# Tuning an antibody against the exodeoxyribonuclease 7 small subunit

The target is the small subunit of exodeoxyribonuclease 7 from Chromobacterium violaceum. The binding site spans its N-terminal tail, two helices and the loop between them.

Target sequence: MAKAAKAPASFETALAQLEDIIQAMDSGDMPLETALASYKQGTELIKFCQGKLADAEQQLKILENNELKTLDLPNGQ

Starting antibody Fv: VH: QVQLQESGPGLVKPSQTLSLTCSFSGFSLSVSRIVVGWIRQPSGKGLEWLAHIWVLDDKDYNPSLKSRLTISKDTSKNQVSLKITSVTAADTAVYFCARLVSYFLYFWSWGQGTLVTVSS VL: DIQMTQSTSSLSASVGDRVTITCRASQSVDDKLNWYQQKPGKAVKLLIYWASNDFSGVPSRFSGSGSGTDYTLTISSLQQEDFATYFCQQSDYLPFTFGQGTKLEIK

The two are predicted to dock like this:
Amino acid sequence: MAKAAKAPASFETALAQLEDIIQAMDSGDMPLETALASYKQGTELIKFCQGKLADAEQQLKILENNELKTLDLPNGQ
Amino acid sequence: QVQLQESGPGLVKPSQTLSLTCSFSGFSLSVSRIVVGWIRQPSGKGLEWLAHIWVLDDKDYNPSLKSRLTISKDTSKNQVSLKITSVTAADTAVYFCARLVSYFLYFWSWGQGTLVTVSS
Amino acid sequence: DIQMTQSTSSLSASVGDRVTITCRASQSVDDKLNWYQQKPGKAVKLLIYWASNDFSGVPSRFSGSGSGTDYTLTISSLQQEDFATYFCQQSDYLPFTFGQGTKLEIK
């Protein structure tokens, strides 16, 4: 048997899980243990999303540097 | 306020493929990050989970039926579909689609269900 | 597969009664146990998730409890609209599995 819960493999899946946690925390009286577990998991999902955004930013910087290296005629300013 | 509605053939002959469609109103699959699943209920009996499809099209199937099941998503039609091949009388049931809430893993919004009868 | 057993298939009760419905899992499901209500011709409704968490908009007379393998749904003061079939479902492992249901009838 396989665990039904999945660690997110993608930014979009992590966002879906985070949105569900936020909605549950906002919509009713959540028992303390469930609220603490949900907060902890939400924090891990935020860290995962931040890592994915940092990776994308780095890939954009690599593309920009490659384009700058192919343009070797700088015009002052 | 997501409303789901199942559509199916009503009657299917044994050995044919059963095709089911879940349509959504009140939101768009292309912008929404929801998980959609299928559950069936034979007359007067319990519920059986069949499959669900995740946001980026990862899929989970009930192992007892996996070789006969295909779940798919068509965001341009705002639909999720389920196919069951090689049907028998045992596949006669009311078929529901429902939203699976992805962290807590419960079925929140259910359609009204569509009856499918497999008969020769 | 994790077998979910609702040992009572039918209960008779009167309006105002306190009703308890039980659900037993063949192995621990770590409180990942949900309760649903089904009425003929109507969409299934979620009542309780993760054993004891009340779903939004569900009347306060519904409560869930239990842990490990043994879970209960309690209706503290039965109302006319509560006559329905109740199902438990585990969501710890795939395949998701449901109990066979407990039909609550008017006595």

Antibody residues are labelled VH (heavy chain) or VL (light chain) and numbered sequentially along each chain. All structures and effects on binding are computed, and none has been tested experimentally.

## Variant 1

Q: VH Arg33 in CDR-H1 packs against target Glu12, Leu15 and Ala16 and forms a salt bridge with Glu19. VH Trp108 in CDR-H3 grazes target Gln23. What does VH p.Arg33Ser/p.Trp108Gln do?

A: Predicted binding is about the same, so the start remains the baseline. VH Ser33 only brushes target Ala16, and VH Gln108 grazes target Gln23. Either the arginine contributes little or the mutations offset each other.

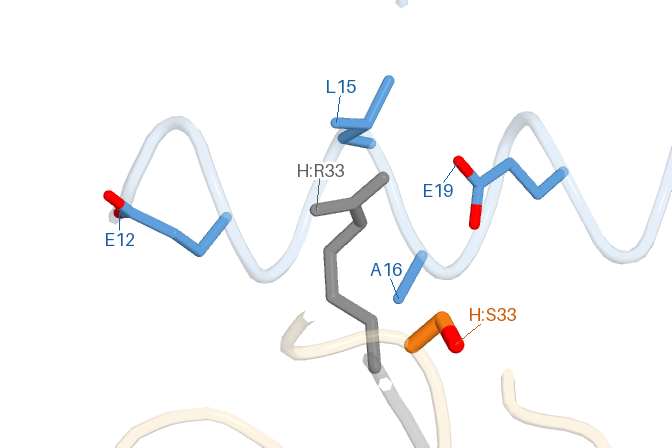
VH p.Arg33Ser, with the old side chain gray, the new one orange, and target Glu12, Leu15, Ala16 and Glu19 blue. The close-ups each come from a single predicted structure, whose polar contacts are dashed; the text goes by what most predictions agree on, which may be fewer bonds.

## Variant 2

Q: VL Tyr93 in CDR-L3 lies against target Met1, Ala2 and Lys3. How does VL p.Tyr93Asp fare?

A: Predicted binding is much weaker. No reliable pose emerges, but a short, charged aspartate probably cannot replace the ring's packing against the tail.

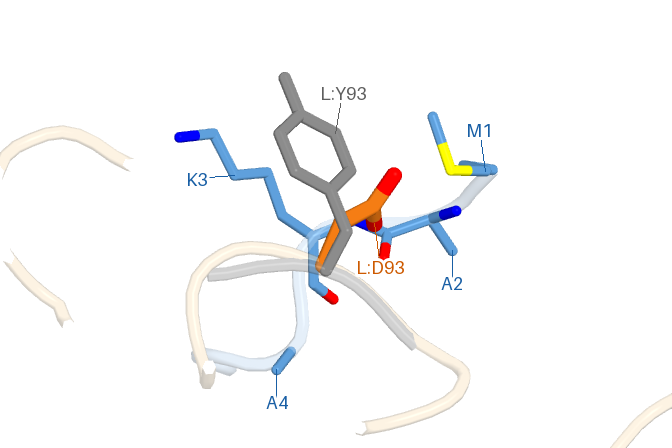
VL p.Tyr93Asp overlaid on the baseline pose, beside target Met1 through Ala4.

## Variant 3

Q: VL Asp92 in CDR-L3 makes a salt bridge with target Lys3 and a backbone hydrogen bond with Ala4. What follows from VL p.Asp92Glu?

A: Expected affinity hardly changes, and the baseline stays. Glutamate keeps both interactions and packs against target Lys3, while VL Tyr93 loses target Ala2. The longer acid appears to do the same job.

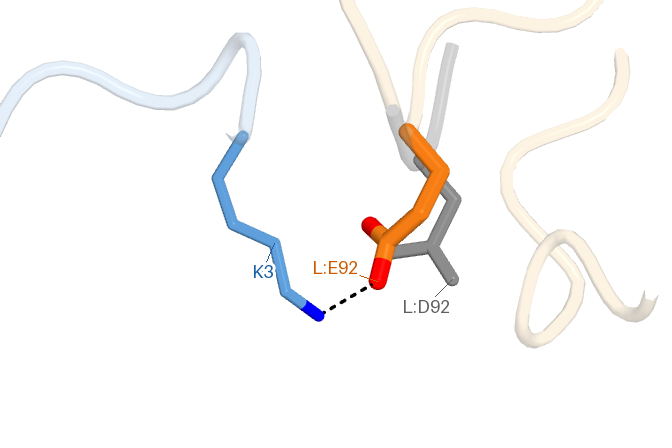
VL p.Asp92Glu beside target Lys3.

## Variant 4

Q: VH Lys59 in CDR-H2 has no consistent target contact. What happens with VH p.Lys59Glu?

A: The charge reversal is predicted to destabilize the complex, and the pose is uncertain. Direct contacts do not explain this.

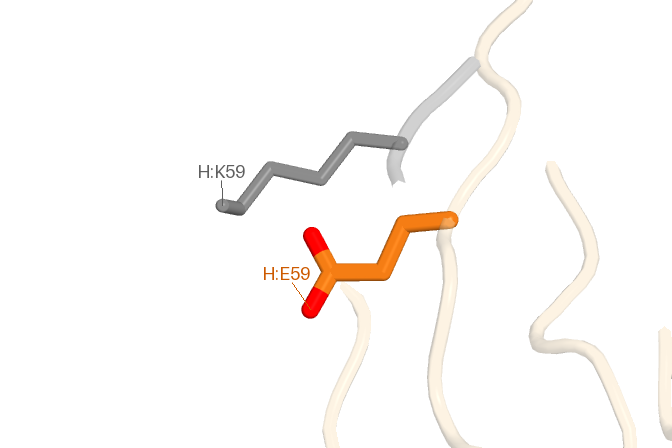
VH p.Lys59Glu, with no target residue near enough to draw.

## Variant 5

Q: VH Arg33 meets the target's first helix, and VL Tyr93 its tail. What about VH p.Arg33Ser/VL p.Tyr93Asp?

A: This is a far poorer predicted binder, without a dependable pose. The VL mutation alone carries a large penalty, so the serine's share is unclear.

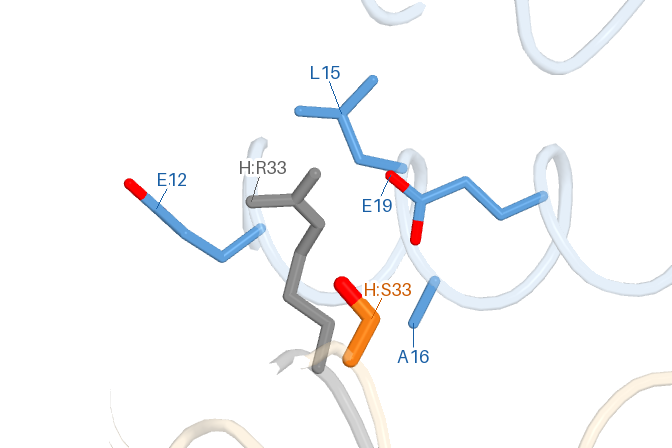
VH p.Arg33Ser overlaid on the baseline pose, near target Glu12, Leu15, Ala16 and Glu19.

## Variant 6

Q: VH Arg99 in CDR-H3 forms a salt bridge with target Asp20. How does VH p.Arg99Thr compare?

A: It is expected to reduce affinity. The pose is unresolved, but short, neutral threonine cannot supply the charge pairing, which likely accounts for the loss.

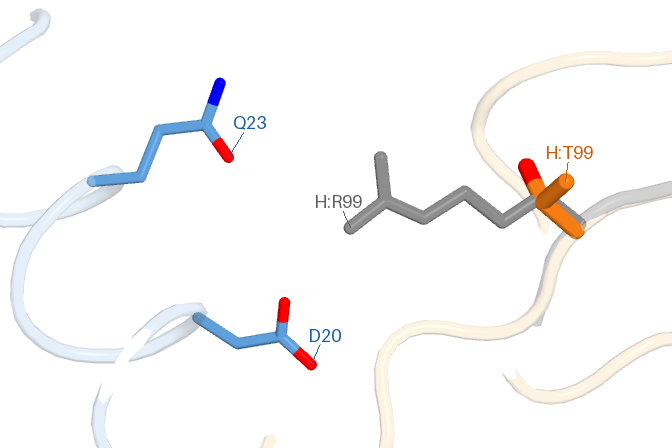
VH p.Arg99Thr overlaid on the baseline pose, near target Asp20 and Gln23.

## Variant 7

Q: VH Trp108 only skims target Gln23. What does VH p.Trp108Gln do alone?

A: Predicted binding is stronger, and this becomes the baseline. Glutamine makes no lasting target contact, leaving the gain unexplained. In hindsight, losing VH Arg33 probably cancels this benefit in variant 1.

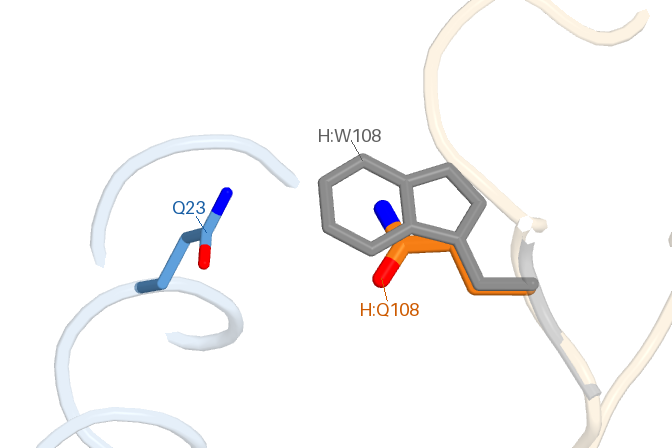
VH p.Trp108Gln near target Gln23.

## Variant 8

Q: VH Asp58 in CDR-H2 rests against target Lys6 and forms a salt bridge with it. What results from VH p.Asp58Gly?

A: It is predicted to destabilize the complex greatly, and no trustworthy pose is found. Glycine removes the side chain and may also loosen the loop.

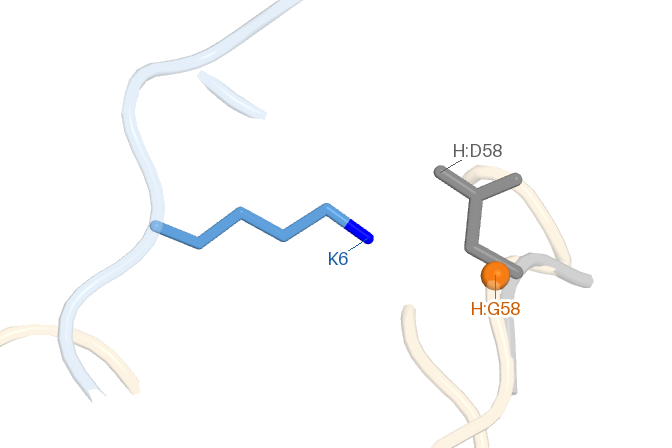
VH p.Asp58Gly overlaid on the baseline pose, beside target Lys6.

## Variant 9

Q: VL Tyr93 still covers target Met1, Ala2 and Lys3. How does VL p.Tyr93Asp fare with VH Gln108 present?

A: It is a poorer predicted binder than the baseline. Aspartate contacts target Lys3 and forms a salt bridge, but loses Met1 and Ala2. The charge pair apparently does not repay the lost packing.

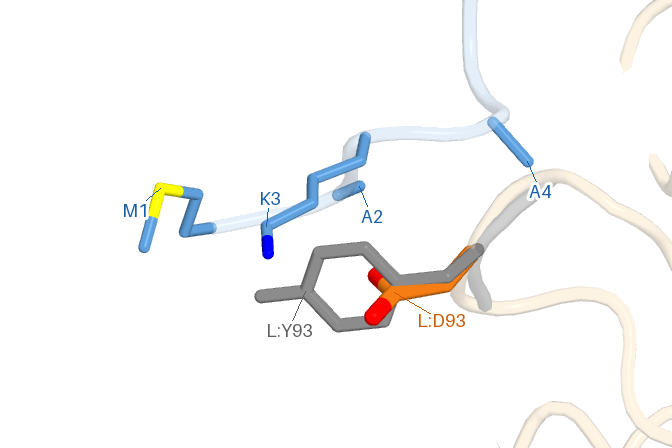
VL p.Tyr93Asp beside target Met1 through Ala4.

## Variant 10

Q: VL Asp54 in CDR-L2 has no steady partner, while VL Asp92 engages target Lys3 and the Ala4 backbone. What does VL p.Asp54Arg/p.Asp92Arg bring?

A: The pair is expected to enhance affinity, and both join the baseline. VL Arg54 grazes target Asp29, and VL Arg92 bonds backbone to backbone with target Ala5. VH Trp54 gains packing against target Ala7, Pro8 and Thr13.

Meanwhile, VH Asp58 loses its salt bridge to target Lys6, VH Ser102 a hydrogen bond to target Asp20, and VH Phe104 its contact with target Ile21. The tail may settle more favorably overall, though neither mutation can be credited alone.

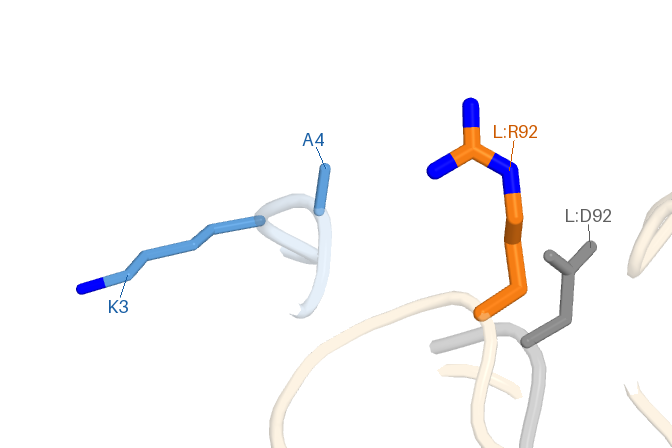
VL p.Asp92Arg beside target Lys3 and Ala4.

## Variant 11

Q: VH Val101 in CDR-H3 sits against target Asp20. What is the effect of VH p.Val101Asn?

A: It is predicted to stabilize the complex and is carried forward. Asparagine keeps the contact. VH Ser102 gains hydrogen bonds to target Asp20 and the Ala16 and Gln17 backbone, while VH Tyr103 loses a backbone bond to target Asp20. A polar side chain may suit this acidic spot and help seat the neighboring serine.

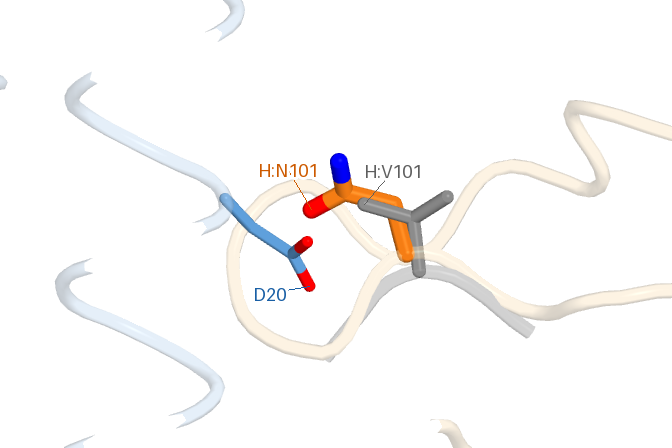
VH p.Val101Asn beside target Asp20.

## Variant 12

Q: VH Ser102 in CDR-H3 hydrogen-bonds with target Ala16, Gln17 and Asp20. How does VH p.Ser102Lys perform?

A: Predicted binding is far weaker, with no reliable pose. Lysine is probably too long for a position so close to the helix backbone, despite the acids nearby.

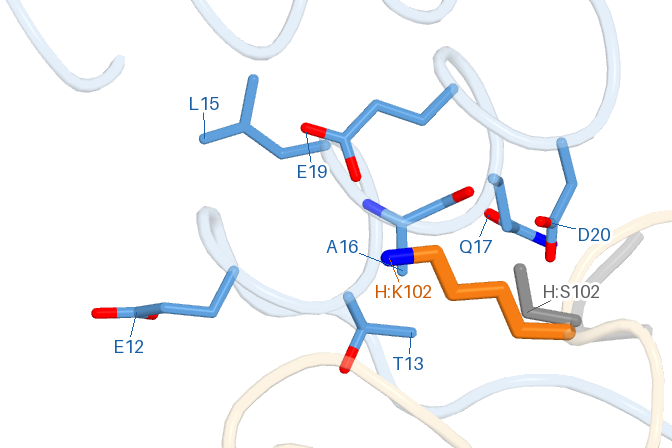
VH p.Ser102Lys overlaid on the baseline pose, near target residues including Ala16, Gln17 and Asp20.

## Variant 13

Q: VH Trp54 in CDR-H2 contacts target Ala7, Pro8 and Thr13, and VL Phe96 in CDR-L3 contacts target Ala5. What about VH p.Trp54Phe/VL p.Phe96Leu?

A: Together they are expected to reduce affinity. VH Phe54 has no stable contact, and VL Leu96 merely brushes target Ala4. New contacts from VH Val55 and Asp60 apparently cannot compensate for the smaller side chains, though either mutation could be responsible.

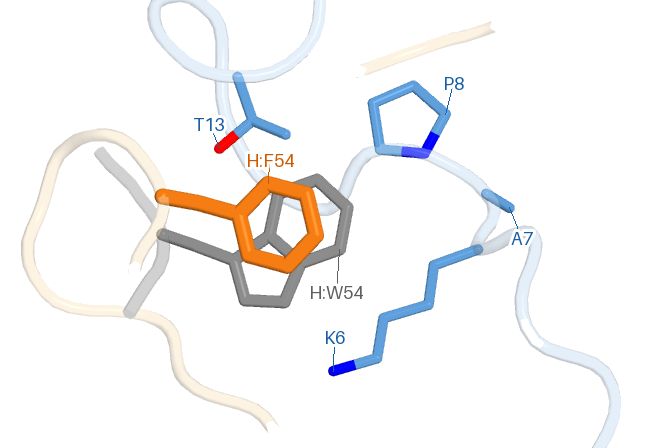
VH p.Trp54Phe near target Lys6, Ala7, Pro8 and Thr13.

## Variant 14

Q: VL Tyr93 now lies along target Ala2, Lys3 and Ala4. What does VL p.Tyr93Gln do?

A: The result is a poorer predicted binder. Glutamine touches the tail only lightly, and VH Trp54 loses target Ala7 and Pro8, although VH Asp58 regains its salt bridge. The ring may help position the tail.

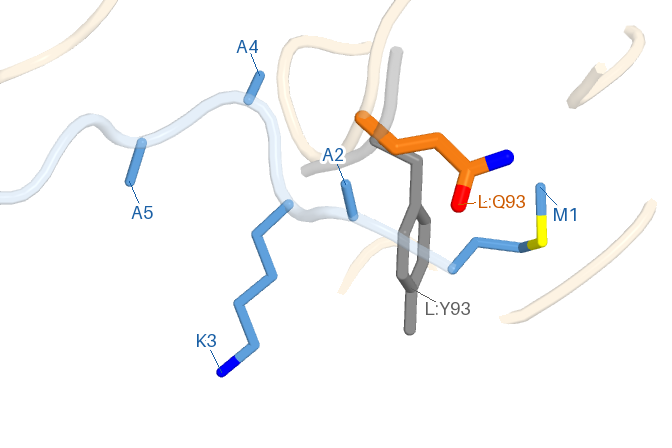
VL p.Tyr93Gln beside target Met1 through Ala5.

## Variant 15

Q: VH Leu56 in CDR-H2 leans on target Glu12. What comes of VH p.Leu56Asn?

A: Predicted binding is similar, and the baseline stands. Asparagine meets target Pro8 and Ser10 while VH Val55 takes over target Glu12, seemingly an even trade.

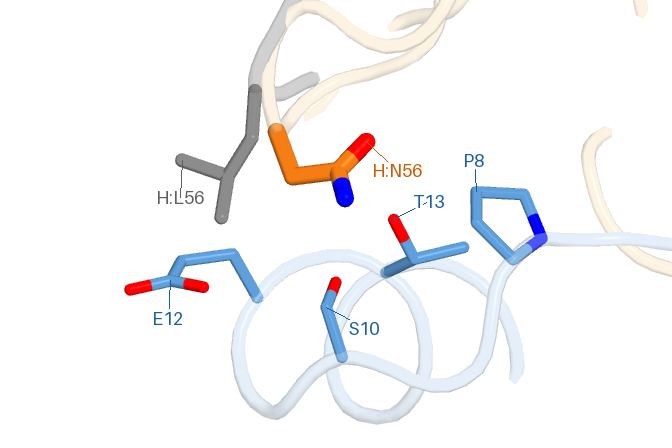
VH p.Leu56Asn near target Pro8, Ser10, Glu12 and Thr13.

## Variant 16

Q: VH Ser102 bonds to the target's first helix, and VH Phe104 rests on target Ala24. How does VH p.Ser102Glu/p.Phe104Ala fare?

A: It is expected to reduce affinity sharply, and the pose is uncertain. Glutamate may crowd the helix, as proposed for lysine, but removing the ring could also contribute.

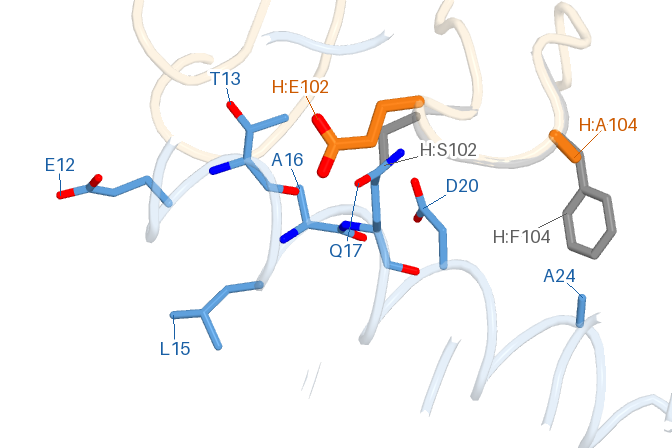
VH p.Ser102Glu/p.Phe104Ala overlaid on the baseline pose, near target residues including Ala16, Gln17, Asp20 and Ala24.

## Variant 17

Q: VL Tyr93 lines the tail, while VL Leu94 touches target Ala5 and shares a backbone hydrogen bond with Lys3. What happens with VL p.Tyr93Asn/p.Leu94Phe?

A: Modelled affinity stays about level, and neither mutation is kept. VL Asn93 packs against target Lys3 alone, VL Phe94 preserves leucine's contacts, and VL Phe96 loses target Ala5. The new ring might offset the lost one, but the contacts do not show how.

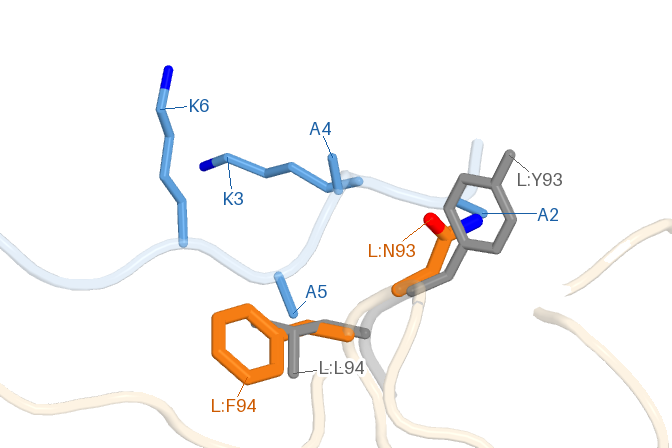
VL p.Tyr93Asn/p.Leu94Phe beside target Ala2 through Lys6.

## Variant 18

Q: VH Tyr103 in CDR-H3 nestles against target Gln17, Ile21 and Gln41. What does VH p.Tyr103Phe change?

A: Predicted binding is essentially unchanged, so tyrosine stays. Phenylalanine keeps the same partners, suggesting that the hydroxyl is dispensable.

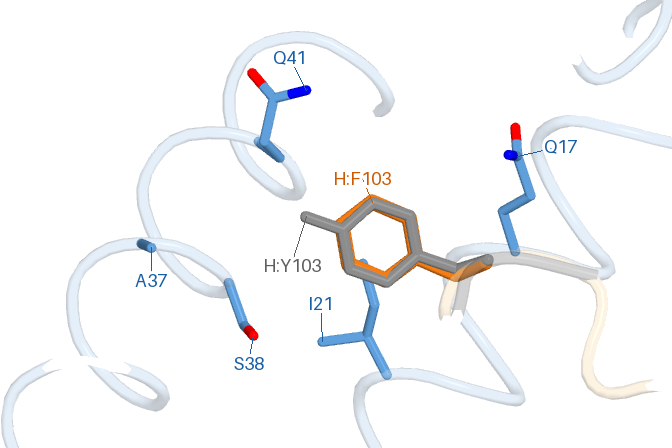
VH p.Tyr103Phe among target Gln17, Ile21, Ala37, Ser38 and Gln41.

## What the target wants

The best design is variant 11, a far better predicted binder than the start. It carries VH p.Val101Asn/p.Trp108Gln and VL p.Asp54Arg/p.Asp92Arg.

Its sequence: VH: QVQLQESGPGLVKPSQTLSLTCSFSGFSLSVSRIVVGWIRQPSGKGLEWLAHIWVLDDKDYNPSLKSRLTISKDTSKNQVSLKITSVTAADTAVYFCARLNSYFLYFQSWGQGTLVTVSS VL: DIQMTQSTSSLSASVGDRVTITCRASQSVDDKLNWYQQKPGKAVKLLIYWASNRFSGVPSRFSGSGSGTDYTLTISSLQQEDFATYFCQQSRYLPFTFGQGTKLEIK

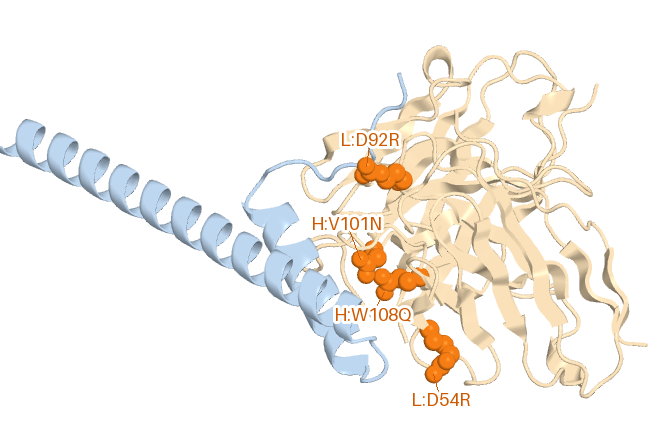
The final complex, with the target pale blue, the antibody pale orange and the mutated side chains as orange spheres.

At the helices, the predictions favor arginines at VH 33 and 99 facing target Glu19 and Asp20, polar asparagine at VH 101, and a small hydrogen-bonding serine at VH 102. Either tyrosine or phenylalanine serves at VH 103, and glutamine is preferred to tryptophan at the peripheral VH 108.

Along the tail, they favor broad aromatic packing from VH Trp54 and VL Phe96, tested only together, and from VL Tyr93. VL 92 and 94 supply backbone hydrogen bonds, and the arginines at VL 54 and 92 are favored as a pair.

The predictions argue against long, charged residues at VH 102, glycine at VH 58, glutamate at VH 59, threonine at VH 99, and replacing VL Tyr93 alone with a smaller polar side chain.